Mutating a minibinder against lipoate–protein ligase

The target is a lipoate–protein ligase from Euryarchaeota, or possibly one domain of it.

Target sequence: MIVEHKAKGGLIKFDIEIENSKIKDLKITGDFFIYPEDSVLDLENKLKAKTEKESIKAIEEFLSDVKAPGINLEDFRKIFKKAFEEKNVIQSD

Starting binder sequence: GEEEEEEEPPEDPEEFYRRMAAFAALILGEEAEGLTPEQRVEIAAERYPRFRRKYERWKRRRARQ

In silico complex, binder last:
């Protein structure tokens, strides 16, 4: 499932699989800038098996440890909300 | 409809370059002092593989005009 969100610092794209209201797999791409560069891979792995609420808490900690101009917690709240809402719509079909 | 969205240009290459240069200055910190924006981008591209990928993509877009 692909969801996107345009932040001030660039486009954020999730290629995400959700199972039982938890993240099964996640790839984060887009045209934003982040330092350290490998931190995104660590985040992807850390978010596995987390619910939406748990993921937001992890993102809060993550953002305190990295430099990502124009990307804030609210951007992640919005893209996670899209992902979990889209999963619910697909499941109810 | 869908053809119009495909014809929309990517992000303005000049604006994207300015974002690249600003980010390069940020991550180089004090090392960026006294350097041109181009020098900062080149150094960042040498050190940071994901940044380099974005820079190479930008160069290809500029070459196409």
């Amino acid at each position: 499932m692909i969801v996107e969100h345009k932040a001030k610092g660039g486009l954020i794209k999730f290629d995400i699989e959700i199972e039982n209201s938890k993240i099964k797999d996640l790839k984060i791409t887009g045209d934003f800038f982040i330092y350290p560069e490998d931190s995104v891979l660590d985040l992807e792995n850390k978010l596995k098996a987390k619910t939406e609420k748990e993921s937001i808490k992890a993102i809060e900690e993550f953002l305190s440890d990295v430099k990502a101009p124009g990307i804030n917690l609210e951007d992640f709240r919005k893209i996670f909300k899209k992902a979990f809402e889209e999963k619910n719509v697909i499941q109810s079909d | 409809g869908e053809e119009e969205e495909e014809e929309e240009p990517p992000e303005d290459p000049e604006e994207f370059y300015r974002r690249m240069a600003a980010f390069a200055a940020l991550i180089l910190g004090e090392e960026a002092e006294g350097l041109t924006p181009e020098q900062r981008v080149e150094i960042a591209a040498e050190r940071y593989p994901r940044f380099r990928r974005k820079y190479e993509r930008w160069k290809r877009r500029r070459a196409r005009q």

All structures and binding outcomes described here are computed predictions, not laboratory measurements.

Round 1. Mutating binder Phe16 to Gln weakens the modelled interaction. From the binder's second helix, Phe16 rests against target Phe33, whereas the glutamine cannot be placed reliably. A polar amide is probably a poor substitute for a ring beside this aromatic residue. The starting design remains the running best.

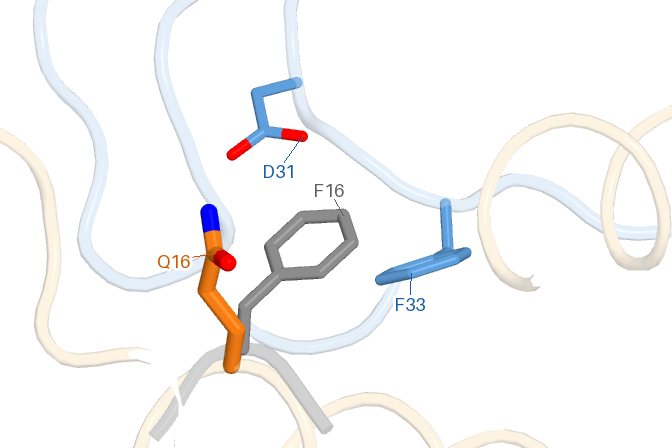
Phe16 to Gln near target Asp31 and Phe33, with the old side chain gray, the new one orange and target residues blue. These views use one predicted model apiece and draw its polar contacts as dashes; the description keeps to bonds found in a majority of the models.

Round 2. Changing binder Arg50 to Asn leaves the ranking about level and is not kept. Either residue, in the fourth helix, lies against target Glu37 and hydrogen bonds to it through the binder backbone, which may explain the tolerance.

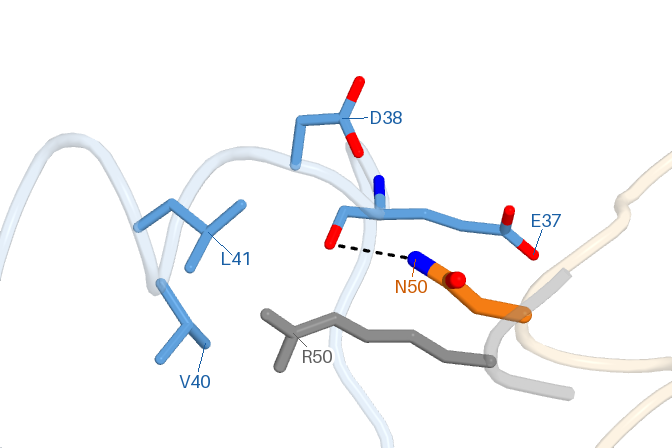
Arg50 to Asn near target Glu37, Asp38, Val40 and Leu41.

Round 3. Binder Thr36 to Ser makes little difference to the prediction and is set aside. This loop threonine has no lasting contact with the target, and the serine's placement is uncertain.

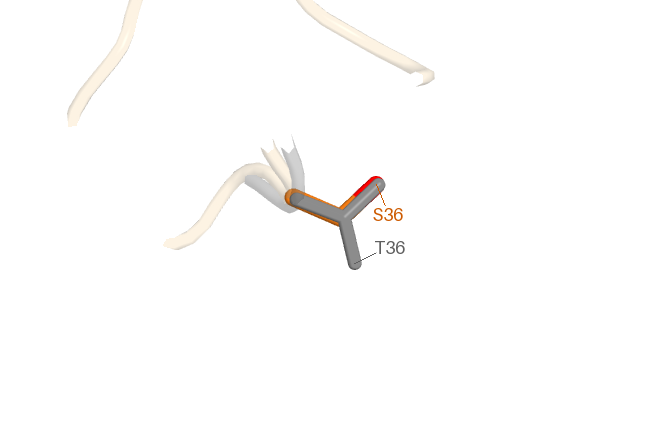
Thr36 to Ser, overlaid on the earlier pose, with no target residue close enough to draw.

Round 4. With binder Tyr48 to Met, the design comes out far ahead in the prediction and becomes the running best. Both loop residues lie against target Tyr35 and Glu37, but the flexible, nonpolar methionine may fit there more easily. Elsewhere, binder Arg19 gains a salt bridge to target Asp31, binder Ile27 meets target Lys67, and binder Lys54 hydrogen bonds to the backbone of target Phe32.

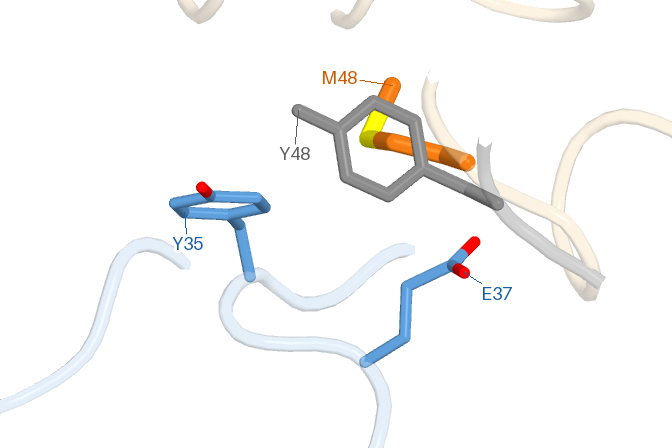
Tyr48 to Met beside target Tyr35 and Glu37.

Round 5. Combining Phe23 to Leu with Met48 to Arg ranks the binder far lower, so Phe23 and Met48 stay. Phe23, in the second helix, nestles among target Phe33, Ile34, Tyr35 and Pro69, while Met48 covers target Tyr35 and Glu37. Neither replacement is placed with confidence. Leucine may underfill its patch, or arginine's charge may be unwelcome despite the nearby glutamate.

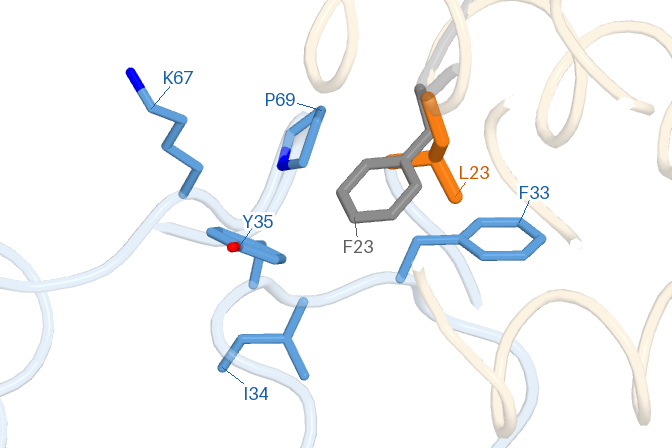
Phe23 to Leu, overlaid on the earlier pose, near target Phe33, Tyr35 and Pro69.

Round 6. Binder Met20 to Val is expected to hurt greatly and is dropped. Both side chains touch target Phe33 from the second helix, so the contacts alone do not explain the loss. Valine's shorter reach and lower helix propensity are possible causes.

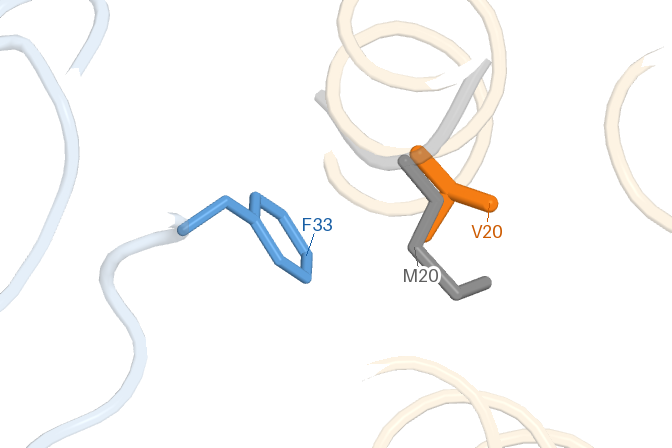
Met20 to Val beside target Phe33.

Round 7. When the binder takes Phe16 to Ile and Arg19 to Val, the modelled interaction gets much weaker, and neither is kept. Phe16 lies against target Asp31 and Phe33. Arg19, one turn along, touches target Gly9 and Phe33, hydrogen bonds to the target backbone at Gly9 and Asp31, and pairs with the charge of Asp31. Valine's side chain cannot supply those polar bonds, but both new placements are uncertain and either mutation could be responsible.

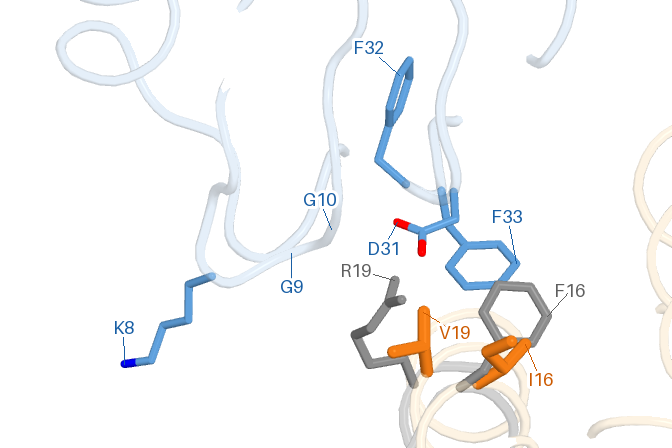
Phe16 to Ile and Arg19 to Val, overlaid on the earlier pose, near target Gly9, Asp31 and Phe33.

Round 8. Binder mutations Phe23 to Tyr and Arg50 to Asn come out far behind in the prediction and are discarded. Neither new residue has a dependable position. Tyrosine's hydroxyl may suit the largely nonpolar patch around target Ile34 and Pro69 poorly. Although Asn50 is neutral in round 2, Arg50 now has a salt bridge to target Asp38 to lose.

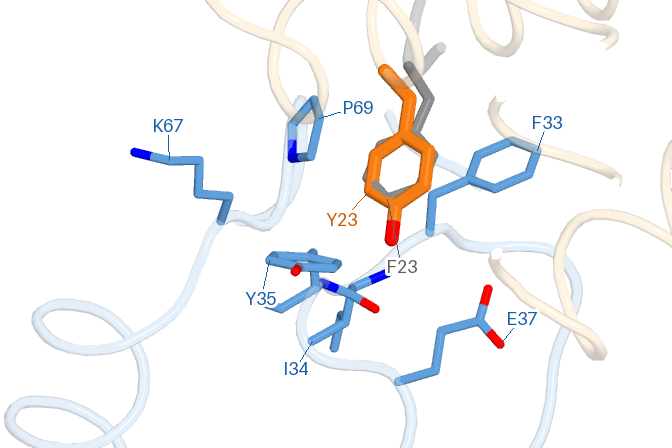
Phe23 to Tyr near target Phe33, Ile34, Tyr35 and Pro69.

Round 9. A binder carrying Glu3 to Arg and Phe16 to Val ranks much lower and is not retained. Position 3, in the first helix, makes no stable target contact either way. Val16 gives up the ring's contacts with target Asp31 and Phe33, and binder Arg19 and Lys54 lose their hydrogen bonds to the target backbone at Asp31 and Phe32. Position 16 is thus the likelier cause.

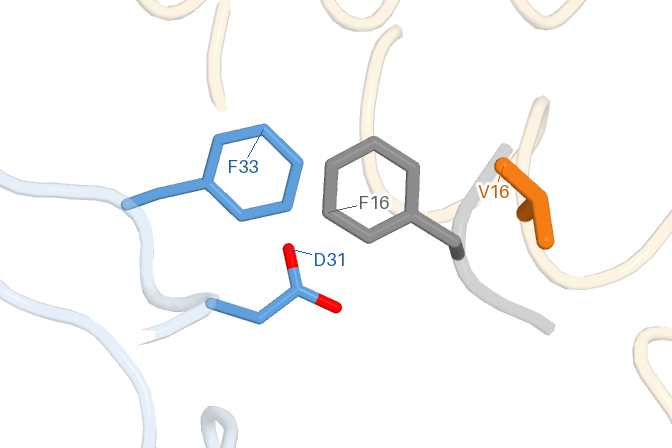
Phe16 to Val near target Asp31 and Phe33.

Round 10. Binder Phe16 to Asn makes the modelled interaction much weaker, leaving the running best unchanged. The short amide holds neither target Asp31 nor Phe33, and binder Arg19 loses both its hydrogen bond and its salt bridge to Asp31. This suggests that the ring also supports its neighbor's polar contacts.

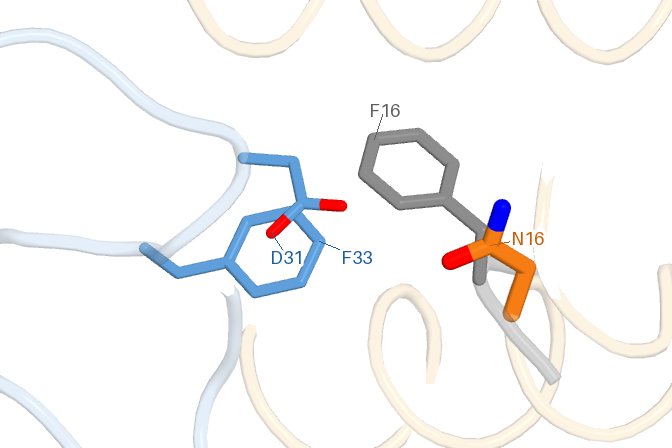
Phe16 to Asn near target Asp31 and Phe33.

Round 11. Mutating binder Phe23 to Trp puts the design far behind in the prediction, so Phe23 stays. The model finds no clear placement for tryptophan. Its larger ring system may be too bulky for the space among target Phe33, Ile34, Tyr35 and Pro69.

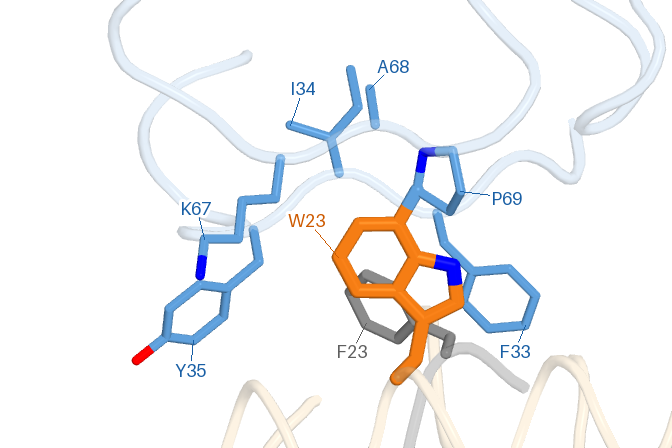
Phe23 to Trp near target Phe33, Ile34, Tyr35 and Pro69.

Round 12. Together, binder Phe23 to Gln and Arg50 to Gly are expected to hurt substantially and are dropped. Neither is positioned reliably. Glutamine offers a polar group to the patch around target Ile34, while glycine removes the side chain that reaches target Asp38 and may loosen the helix. Their effects cannot be separated.

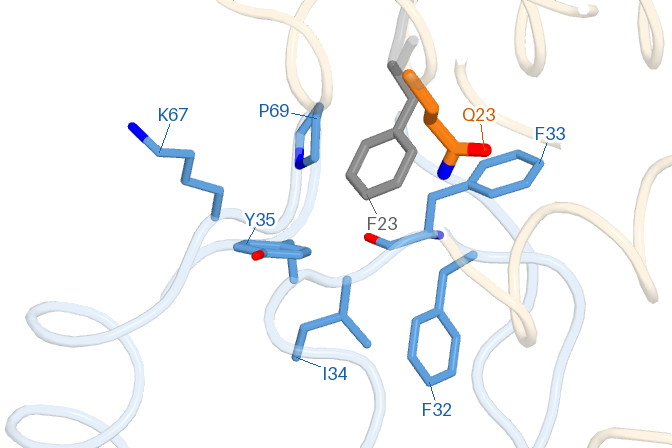
Phe23 to Gln, overlaid on the earlier pose, near target Phe33, Ile34 and Tyr35.

Round 13. With Lys54 to Leu and Arg64 to Ala, both in the fourth helix, the binder ranks higher and becomes the running best. Leu54 trades lysine's hydrogen bond to target Phe32 for contact with target Asp31, while still touching Phe33. Binder Arg50 now rests on target Phe32 and bonds to the target backbone at Gly30 and Phe32. Meanwhile, binder Arg19 loses its bonds to target Asp31, and binder Leu26 leaves target Pro69. Position 64 has no persistent contact, so nonpolar packing by Leu54 is a plausible explanation, though it is not tested alone.

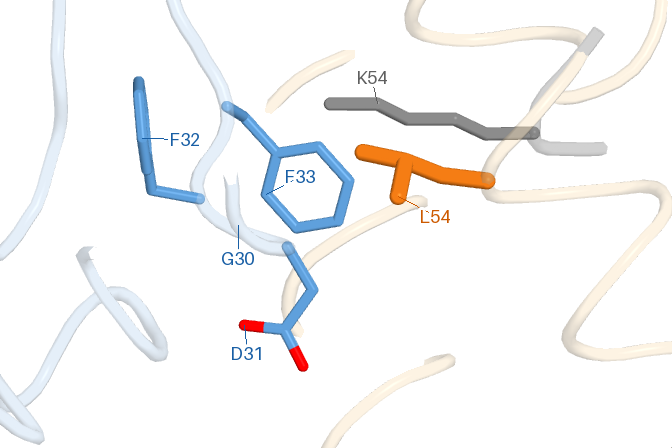
Lys54 to Leu near target Gly30, Asp31, Phe32 and Phe33.

Round 14. Binder Glu8 to Asp and Phe51 to Val sharply weaken the modelled interaction and are not kept. Shortening loop residue 8 removes only a glancing contact with target Lys6. In the fourth helix, Val51 still touches target Phe33 and bonds through its backbone to target Glu37. The contacts leave the large loss unexplained, though valine may cover Phe33 less fully.

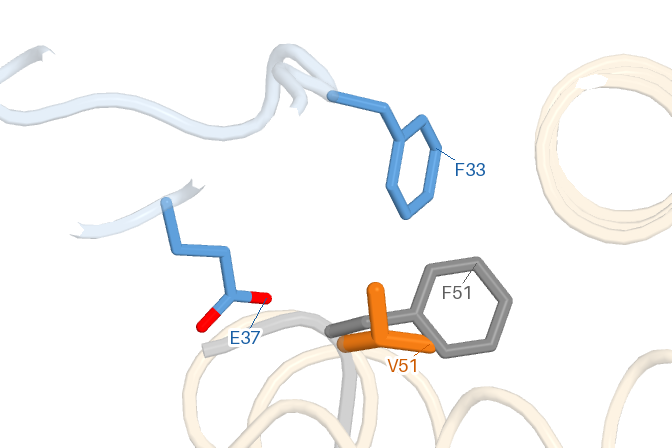
Phe51 to Val near target Phe33 and Glu37.

Round 15. Pairing Phe16 to Tyr with Met20 to Phe ranks the binder far lower, and both are discarded. Tyr16 only grazes target Asp31 and no longer rests on target Phe33, which position 20 still touches. Two enlarged side chains a turn apart may crowd each other.

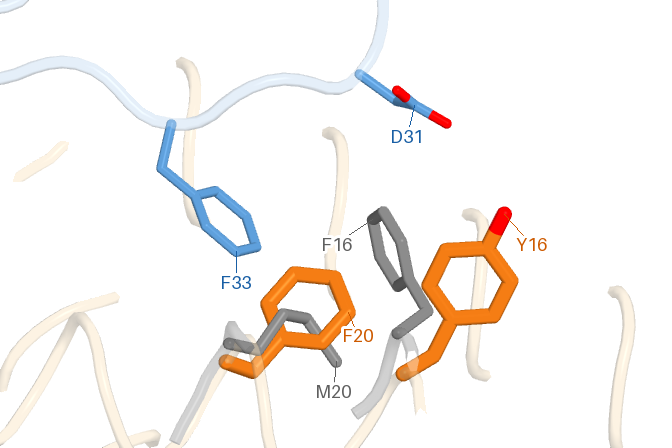
Phe16 to Tyr and Met20 to Phe near target Asp31 and Phe33.

Round 16. On the current running best, binder Phe16 to Gln comes out behind in the prediction and is dropped. Glutamine loses target Phe33 and merely brushes Asp31, consistent with a need for the ring. Binder Ile27 also leaves target Lys67, and binder Glu8 approaches the similarly charged target Glu4.

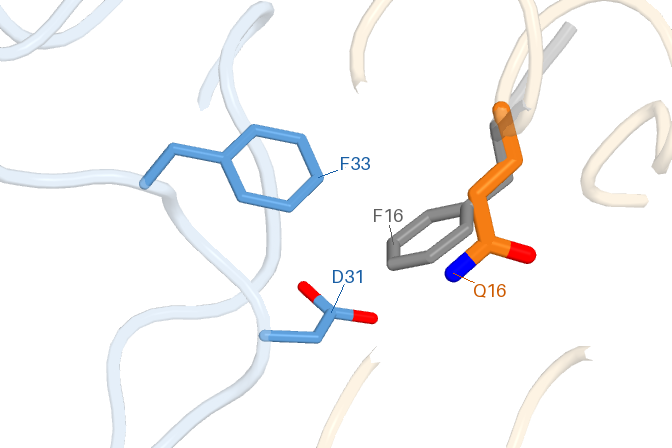
Phe16 to Gln near target Asp31 and Phe33.

Round 17. Binder Pro13 to Leu and Lys59 to Leu are expected to help, and both join the running best. Neither position has a sustained target contact before or after, but binder Arg57 gains a salt bridge to target Asp31. The effect is presumably indirect, perhaps through the shape or stability of the second and fourth helices, where these residues sit.

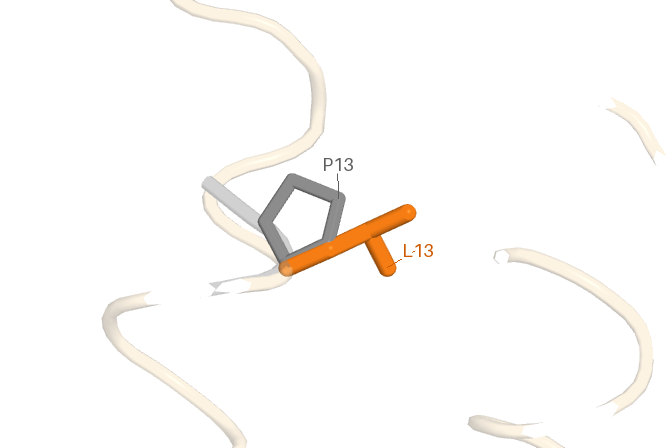
Pro13 to Leu, with no target residue close enough to draw.

Round 18. Adding Phe16 to Gln and Thr36 to Ser ranks the binder much lower, so neither is kept. Gln16 skims target Asp31 and loses Phe33, while position 36 stays uninvolved. The missing ring is the likely cause, though the contacts do not explain why the loss exceeds that of round 16.

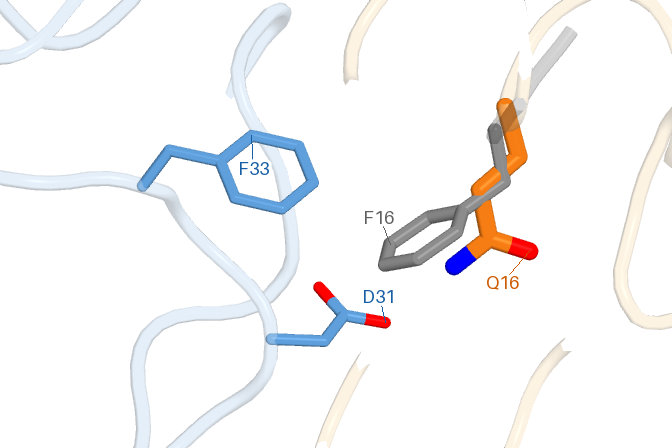
Phe16 to Gln, shown with target Asp31 and Phe33.

Round 19. With binder Phe16 to Gln and Glu46 to Arg, the modelled interaction gets far weaker, and the running best stands. Position 46, in the third helix, holds no target contact either way. Gln16 loses target Phe33 and scarcely reaches Asp31. Binder Arg19 also loses a hydrogen bond to the backbone of target Lys8, and binder Arg57 its salt bridge to target Asp31.

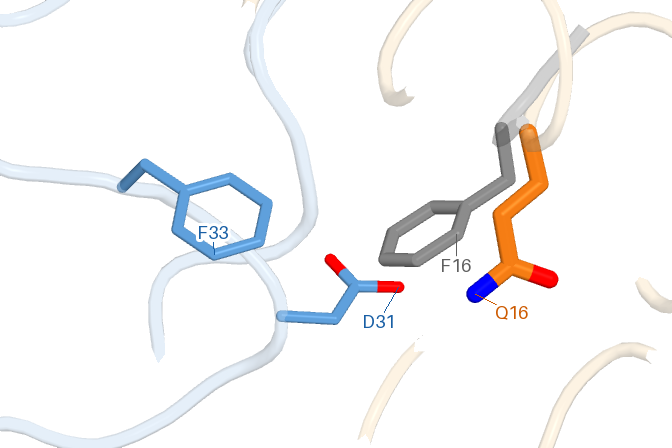
Phe16 to Gln beside target Asp31 and Phe33.

The best design overall comes from round 17 and ranks far above the start, with a confidently predicted interface. It carries Pro13 to Leu, Tyr48 to Met, Lys54 to Leu, Lys59 to Leu and Arg64 to Ala.

Final binder sequence: GEEEEEEEPPEDLEEFYRRMAAFAALILGEEAEGLTPEQRVEIAAERMPRFRRLYERWLRRRAAQ

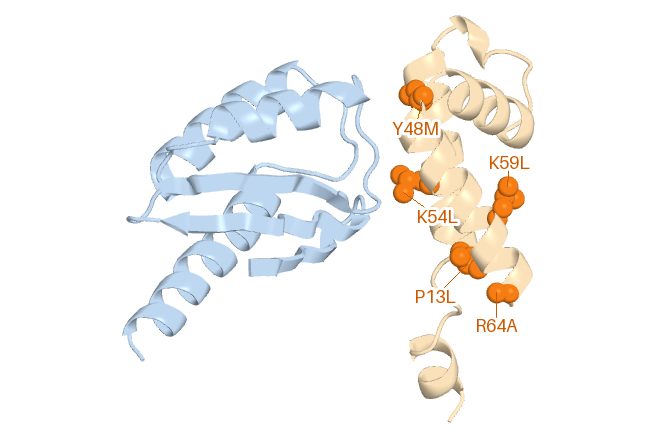
The final complex, with the target pale blue, the binder pale orange and side chains that differ from the start as orange spheres.

The predictions favor a binder that surrounds target Phe33 with nonpolar side chains: Phe16, Met20, Phe23, Phe51 and Leu54. Binder Phe23 also spans target Ile34, Tyr35 and Pro69, while binder Leu26 and Ile27 meet target Lys67 and Tyr35, respectively. Flexible methionine at binder position 48, against target Tyr35 and Glu37, gives the only gain traced to a single mutation.

Around this core, the favored design uses arginines for polar contacts: Arg19 to the backbone of target Lys8, Arg50 to the backbone of target Gly30 and Phe32, and Arg57 to the charge of target Asp31. The binder backbone at positions 50 and 51 hydrogen bonds to target Glu37.

In the binder, the predictions most clearly disfavor polar amides at 16, valine at 20 and tryptophan at 23. Every other replacement tried for Phe16 or Phe23 also ranks lower, as do valine at 19 or 51 and arginine at 48, although that evidence comes only from paired mutations.